# Nanobody design against a Cetobacterium head decoration protein

Target, the Cetobacterium head decoration protein (possibly a single domain): MGKVEKIGGRNLKIDTSFPFIKESYILKQGDYEQGTILQLEEVTGKLEKLSGDGSPHSILSEDYSNETAEIKAVVYLTGCFNNGDLVYPEGKSLADFKEKLREKTIFVR

Starting nanobody, numbered sequentially along the chain: QVQLQESGGGLVQAGGSLRLSCAAAGRTFGISPVGWFRQAPGKEREFVGTMFLRSGRTYYADSVKGRFIISRDNAKNTVYLQMNSLKPEDTAVYYCAAREIRSEKADIYDYWGQGTQVTVSS

Predicted starting complex, target first:
Amino acid sequence: MGKVEKIGGRNLKIDTSFPFIKESYILKQGDYEQGTILQLEEVTGKLEKLSGDGSPHSILSEDYSNETAEIKAVVYLTGCFNNGDLVYPEGKSLADFKEKLREKTIFVR
Amino acid sequence: QVQLQESGGGLVQAGGSLRLSCAAAGRTFGISPVGWFRQAPGKEREFVGTMFLRSGRTYYADSVKGRFIISRDNAKNTVYLQMNSLKPEDTAVYYCAAREIRSEKADIYDYWGQGTQVTVSS
Repeated sequence: MGKVEKIGGRNLKIDTSFPFIKESYILKQGDYEQGTILQLEEVTGKLEKLSGDGSPHSILSEDYSNETAEIKAVVYLTGCFNNGDLVYPEGKSLADFKEKLREKTIFVR
Repeated sequence: QVQLQESGGGLVQAGGSLRLSCAAAGRTFGISPVGWFRQAPGKEREFVGTMFLRSGRTYYADSVKGRFIISRDNAKNTVYLQMNSLKPEDTAVYYCAAREIRSEKADIYDYWGQGTQVTVSS
């Protein structure tokens, strides 16, 4: 499927030759930018921002703001993304996570 | 490393309007979102609304939705809170706050202004 998908008022530049699989997860309370790399808290099954030593799980599909409670959010489990559209932990970059992301079928260029 | 300064507070009659400004100084890239909070005497600070600076998307507390509008002027590094149809219950000190986009904590704002008083008389 060869199309550019616009989500959250910004385009994630997406290589449409590779499948994008969306799923809904509970996102912990807070404010999250589109393109944030998320990690799964194993005990609860809920999503939070990737920590500097964490394991990537998914890519947030759009901005979410929830200052009072957890919300259900749509994420990409798989896909091909432009590096410039992703949000990494402070002090980290693609080099720190590229192989972990590839193992999750999240490709970054 | 970011300094936030609110301005535009004051006394206004119920039904009136007021525009608050949140001017940012210092390093402003890598900052998003910018939020507005308020605190009335003896009450907890409450969320008013926020703007994601990369997309321009805004979110509002239910108590102000439809009455308050967040906007920005990127050339001046300033975010505005336009408050319309003001009610006495909107009386509070209003704070702007900002977050590092790469901060690991999604529920914590890293930078806060000193606050500006808004008083709505009946």

All structures and outcomes below were computational predictions, and none was tested experimentally.

## 1. Phe52Thr

The predicted effect of Phe52Thr, in CDR2, was strongly negative. Phe52 had packed against two stretches of the target, Asp31, Tyr32 and Glu33 on one hand and Asp63, Tyr64 and Ser65 on the other. The variant could not be placed reliably, probably because a small, polar threonine could not span the surface the ring had covered.

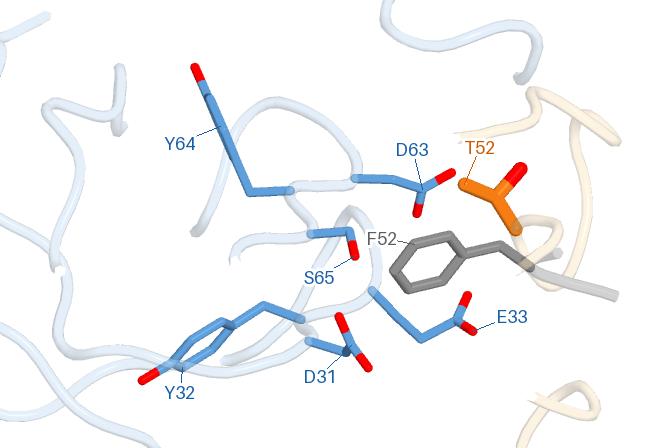
Phe52Thr overlaid on the baseline pose, with the old side chain in gray, the new one in orange and target residues, including Asp31, Tyr32 and Tyr64, in blue. These views use one predicted model apiece and draw its polar contacts as dashes; the description keeps to bonds found in a majority of the models.

## 2. Pro33Leu

Pro33Leu in CDR1 also had a strongly negative predicted effect. The proline had rested against target Asp31, and with leucine no dependable binding mode emerged. Proline is compact and restricts the backbone, so the substitution may have both crowded the site and loosened the loop.

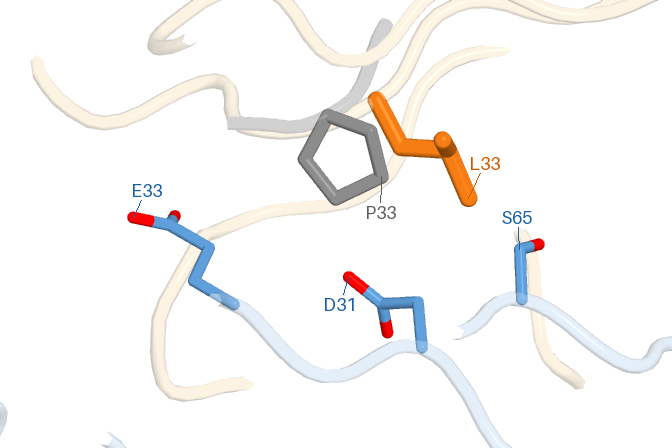
Pro33Leu near target Asp31, Glu33 and Ser65.

## 3. Arg54Gly

For Arg54Gly in CDR2, the prediction was strongly negative. Arg54 had formed a salt bridge with target Glu33 and a hydrogen bond to the backbone of target Gln34, despite lying near the like-charged target Arg10. Glycine has no side chain to make either bond, which may explain why the variant's position on the target was uncertain.

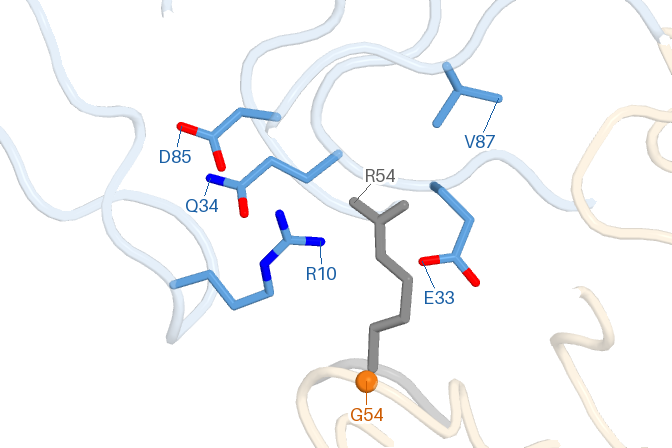
Arg54Gly overlaid on the baseline pose, near target Arg10, Glu33 and Gln34.

## 4. Arg54Asp

Reversing the same charge with Arg54Asp had a large negative predicted effect, and no trustworthy complex was obtained. Aspartate might have suited target Arg10, but it would repel target Glu33 and is much shorter than arginine. Together with the glycine result, this suggested that a long, positive hydrogen-bond donor was worth more here than avoiding Arg10.

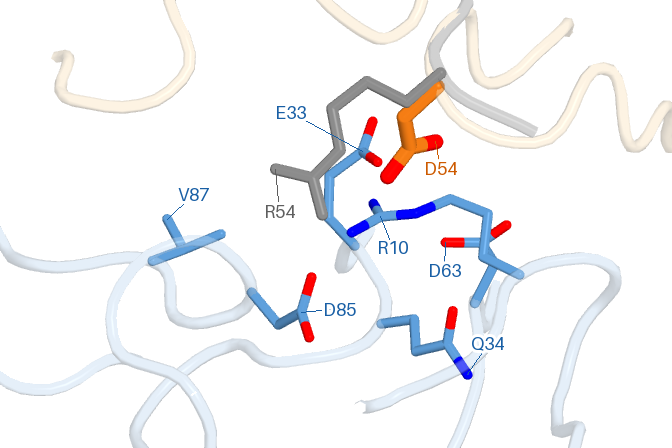
Arg54Asp overlaid on the baseline pose, near target Arg10, Glu33, Gln34 and Asp85.

## 5. Glu100Met

Glu100Met in CDR3 was essentially neutral in the prediction and was not kept. Neither side chain touched the target consistently, so exchanging a charge for a hydrophobic group apparently mattered little here.

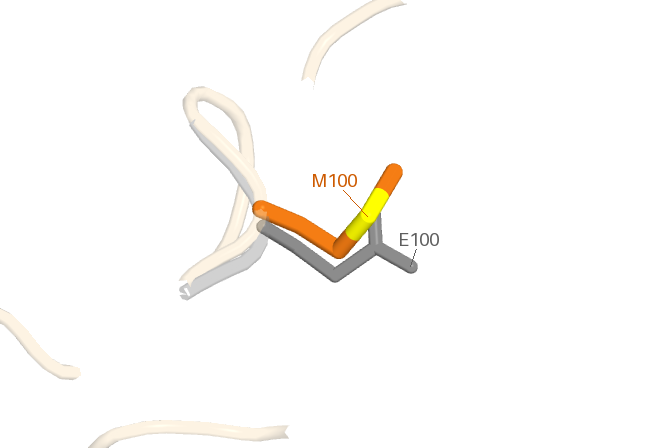
Glu100Met, with no target residue close enough to be drawn.

## 6. Pro33Asn

The predicted effect of Pro33Asn was negative, though less severe than that of leucine. With asparagine replacing the CDR1 proline that had packed on target Asp31, the binding mode was again unclear. Since both a polar and a hydrophobic replacement fared worse, proline's shape or backbone constraint was probably what counted.

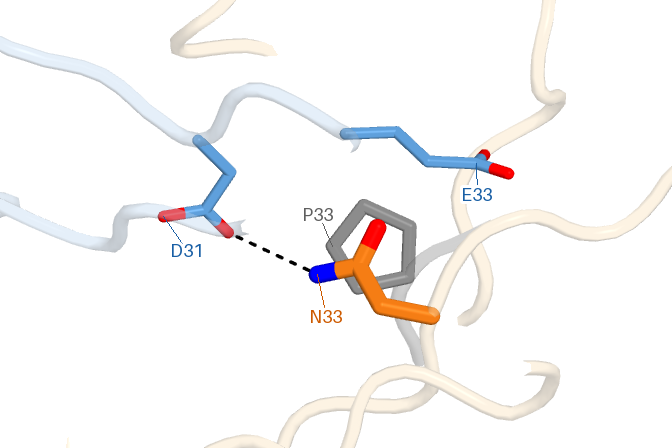
Pro33Asn near target Asp31 and Glu33.

## 7. Lys105Arg

Lys105Arg in CDR3 had a positive predicted effect, and this variant became the baseline. The substitution preserved the positive charge, and neither residue made a lasting contact with the target. The contacts therefore did not explain the gain.

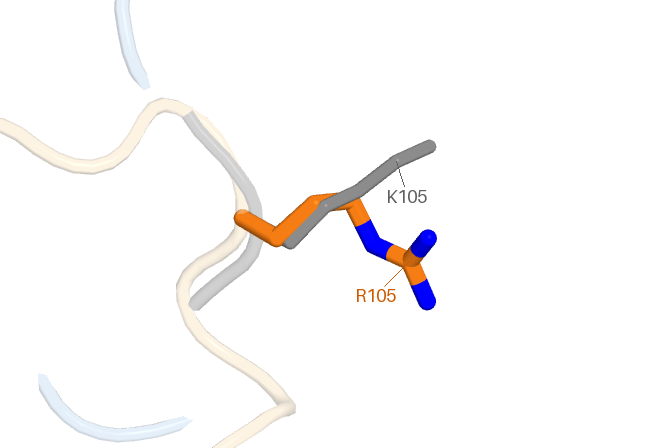
Lys105Arg, with no target residue within drawing range.

## 8. Tyr109Gly

A strongly negative effect was predicted for Tyr109Gly in CDR3. Tyr109 had both packed against target Asp31 and hydrogen-bonded to it, and the glycine variant had no reliable placement. Losing the ring and hydroxyl while gaining backbone flexibility probably weakened the loop's hold on this target strand.

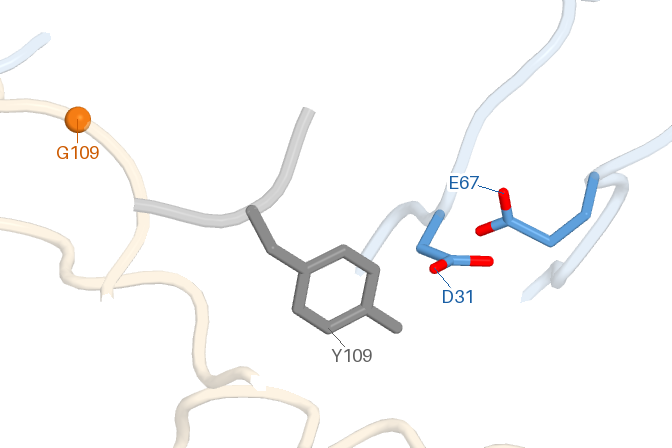
Tyr109Gly overlaid on the baseline pose, near target Asp31 and Glu67.

## 9. Phe52Val

Phe52Val came out strongly negative in the prediction. The CDR2 phenylalanine had still been bridging target Asp31 to Glu33 and Asp63 to Ser65, and valine, like threonine, left the complex poorly defined. Hydrophobicity alone was apparently insufficient: both replacements are short and branched, and lack the ring's broad, flat face.

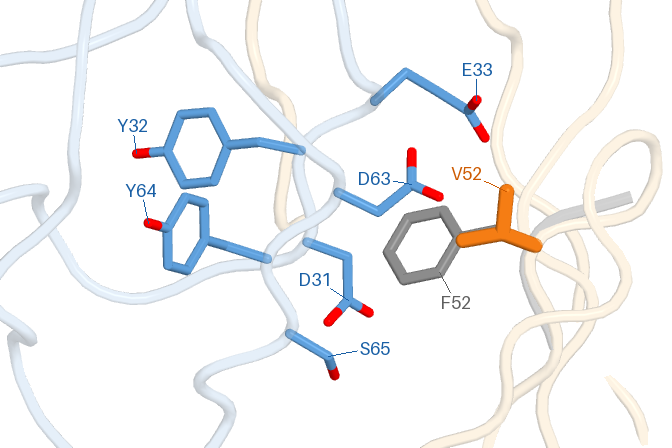
Phe52Val overlaid on the baseline pose, near target Asp31 to Glu33 and Asp63 to Ser65.

## 10. Tyr59Phe

The predicted effect of Tyr59Phe in CDR2 was positive, and it joined Lys105Arg in the baseline. Tyrosine had hydrogen-bonded to the backbone of target Asp63 and packed on target Tyr64 and Ser65. Phenylalanine gave up that bond and packed on Asp63 and Ser65 instead. The hydroxyl seemed dispensable, and removing it may have let the ring settle better against the target.

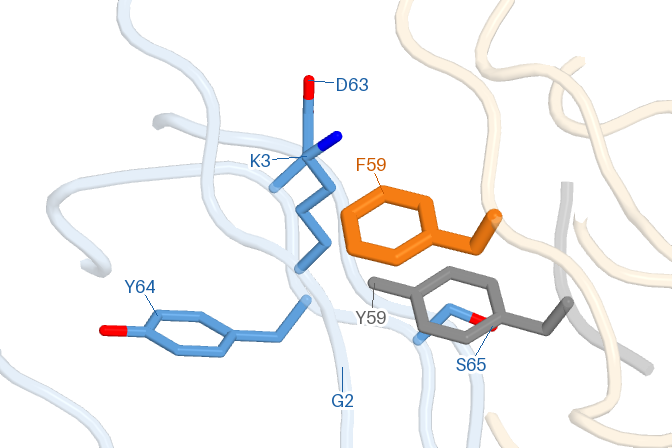
Tyr59Phe near target Asp63, Tyr64 and Ser65.

## 11. Ser55Asn

Ser55Asn in CDR2 left the prediction about unchanged, so serine stayed. Both residues hydrogen-bonded to target Asp63. Either small polar side chain seemed able to serve this acidic partner.

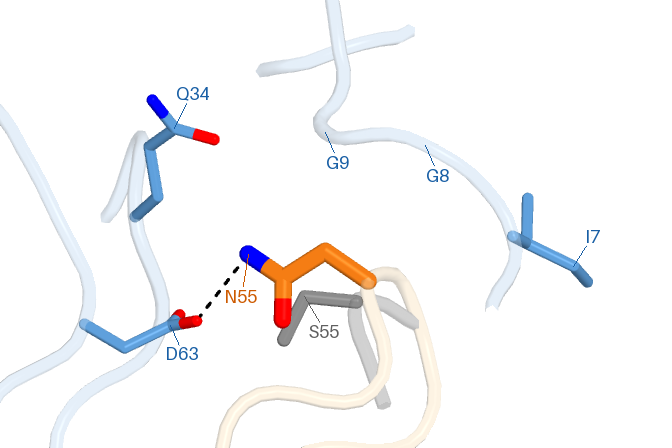
Ser55Asn near target Gln34 and Asp63.

## 12. Arg57Glu

With Arg57Glu in CDR2, the predicted effect was sharply negative. Arg57 had formed a salt bridge with target Glu62, and the variant could not be positioned with confidence. Glutamate probably turned that attraction into repulsion, in a patch that also carried target Asp63.

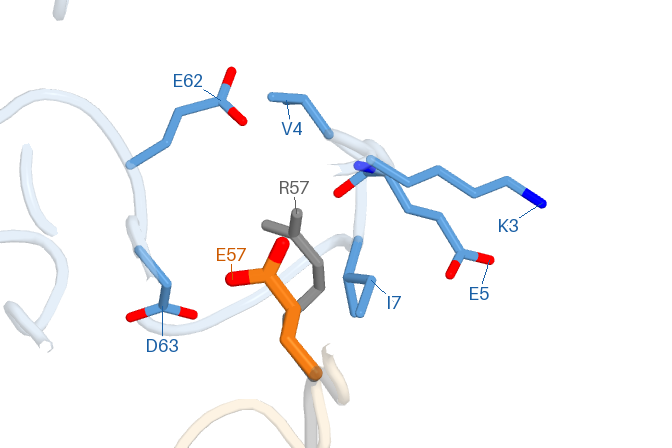
Arg57Glu overlaid on the baseline pose, near target Glu5, Glu62 and Asp63.

## 13. Phe59Leu

Phe59Leu had a strongly negative predicted effect. Leucine kept the packing on target Ser65 but lost that on target Asp63. Elsewhere in CDR2, binder Arg54 lost its salt bridge to target Glu33 and its hydrogen bond to the target Gln34 backbone. Since tyrosine and phenylalanine both did better, an aromatic ring here may have helped to seat the whole loop.

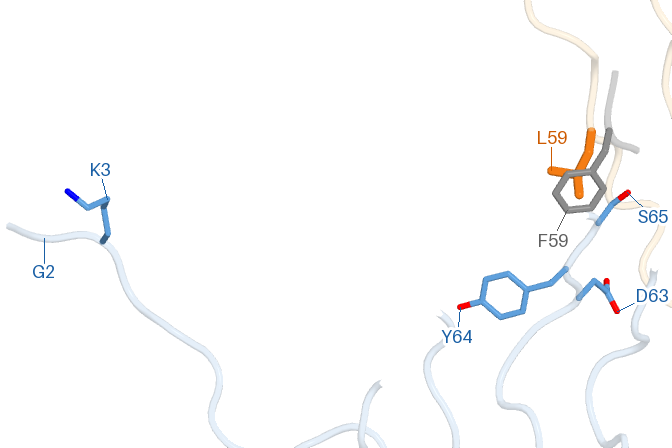
Phe59Leu near target Asp63, Tyr64 and Ser65.

## 14. Thr50Leu

For Thr50Leu in CDR2, the predicted effect was positive, and the substitution was added to the baseline. Threonine had only grazed target Asp31 and Ser65, whereas leucine packed against Asp31. Binder Pro33 lost its own contact with that residue in the process. The longer hydrophobic side chain probably filled space that threonine had left open.

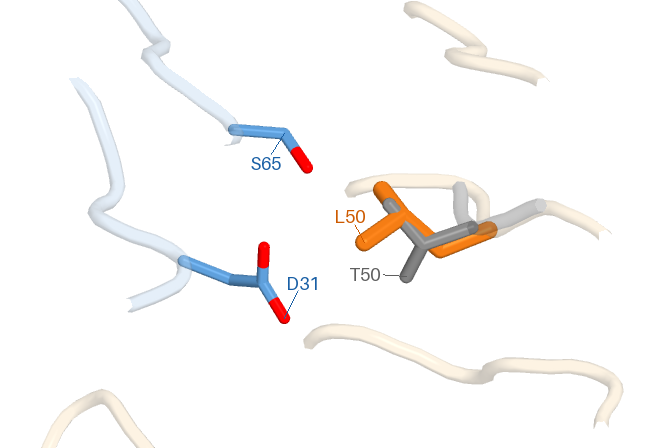
Thr50Leu near target Asp31 and Ser65.

## 15. Ser103Trp

The prediction for Ser103Trp in CDR3 was strongly negative. The backbone at this position hydrogen-bonded to target Lys49 both before and after, so the contacts did not account for the drop. The bulky indole may have suited the loop poorly, and it gained no steady contact in return.

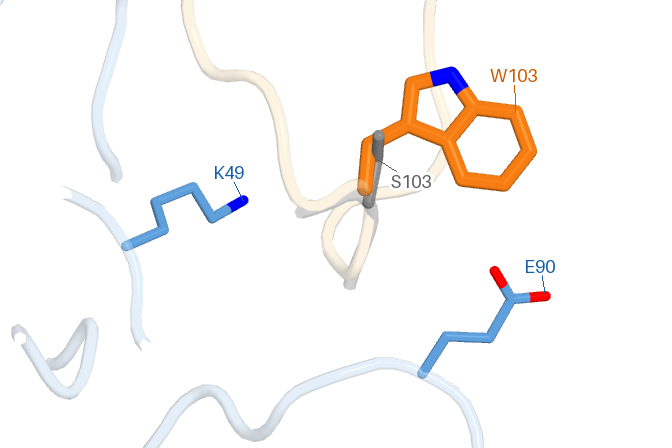
Ser103Trp near target Lys49 and Glu90.

## 16. Ser103Asp

Ser103Asp had a negative predicted effect, milder than that of tryptophan. The backbone hydrogen bond to target Lys49 again survived, and the new carboxylate formed no salt bridge with that lysine. The cause remained unclear, but the two variants suggested a preference for a small, uncharged residue.

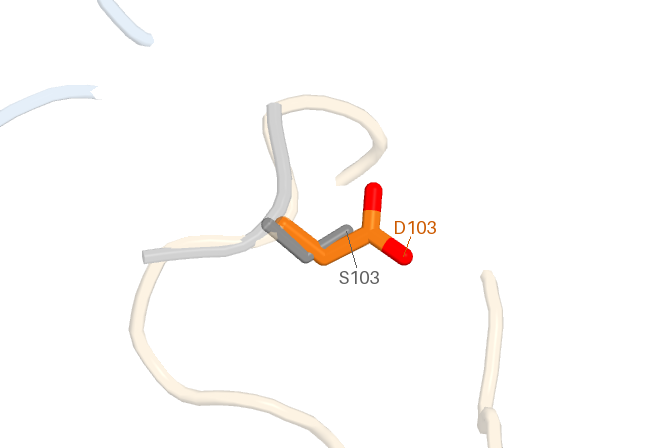
Ser103Asp, with no target residue near enough to be shown.

## 17. Ser32Leu

Ser32Leu in CDR1 was predicted to have a large negative effect. Binder Ser32 had hydrogen-bonded to target Glu33, and the variant yielded no convincing complex. Leucine probably removed a polar partner from that carboxylate while pressing hydrophobic bulk against it.

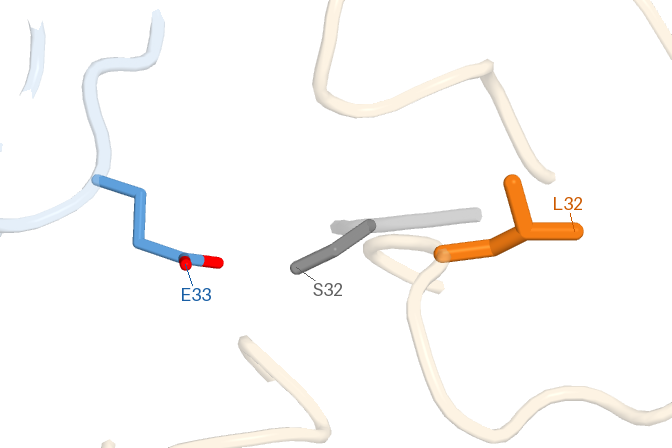
Ser32Leu near target Glu33.

## The resulting design

The best design was the baseline from trial 14, carrying Thr50Leu/Tyr59Phe/Lys105Arg. Its predicted improvement over the start was large, and its interface was modelled with confidence.

Final sequence: QVQLQESGGGLVQAGGSLRLSCAAAGRTFGISPVGWFRQAPGKEREFVGLMFLRSGRTFYADSVKGRFIISRDNAKNTVYLQMNSLKPEDTAVYYCAAREIRSERADIYDYWGQGTQVTVSS

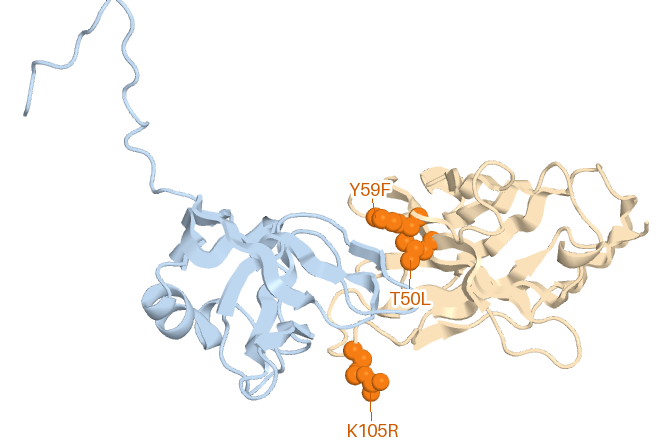
The whole final complex, with the target in pale blue, the binder in pale orange and the side chains that differ from the start as orange spheres.

## What the predictions favored for this target

The modelled interface centered on two acidic stretches of the target, Asp31 to Glu33 and Glu62 to Ser65. The predictions favored covering them with a broad aromatic ring at binder position 52, phenylalanine at 59 and leucine at 50. Tyr109 supplied a further hydrogen bond to target Asp31.

Around this packing, they favored hydrogen-bond donors and positive charges: binder Ser32 against target Glu33, serine or asparagine at 55 against target Asp63, and Arg57 against target Glu62. Arginine was also preferred at 54, although its partner varied. In the final model it bonded to the target Asp85 backbone, while binder Arg99 formed the salt bridge with target Glu33.

CDR3 made several contacts through its backbone, with Ala106 bonding to target Asp31, Arg102 to target Glu90, and Ile101 and Ser103 to target Lys49. Serine was preferred at 103 and arginine at 105, for reasons the contacts did not reveal. Proline was the best residue tried at binder position 33, though it was tested only before Leu50 took over its contact.

The predictions argued against replacing the aromatics at 52, 59 and 109 with smaller side chains, placing acidic residues at 54, 57 or 103, removing the side chain at 54, and adding bulk at 32, 33 or 103.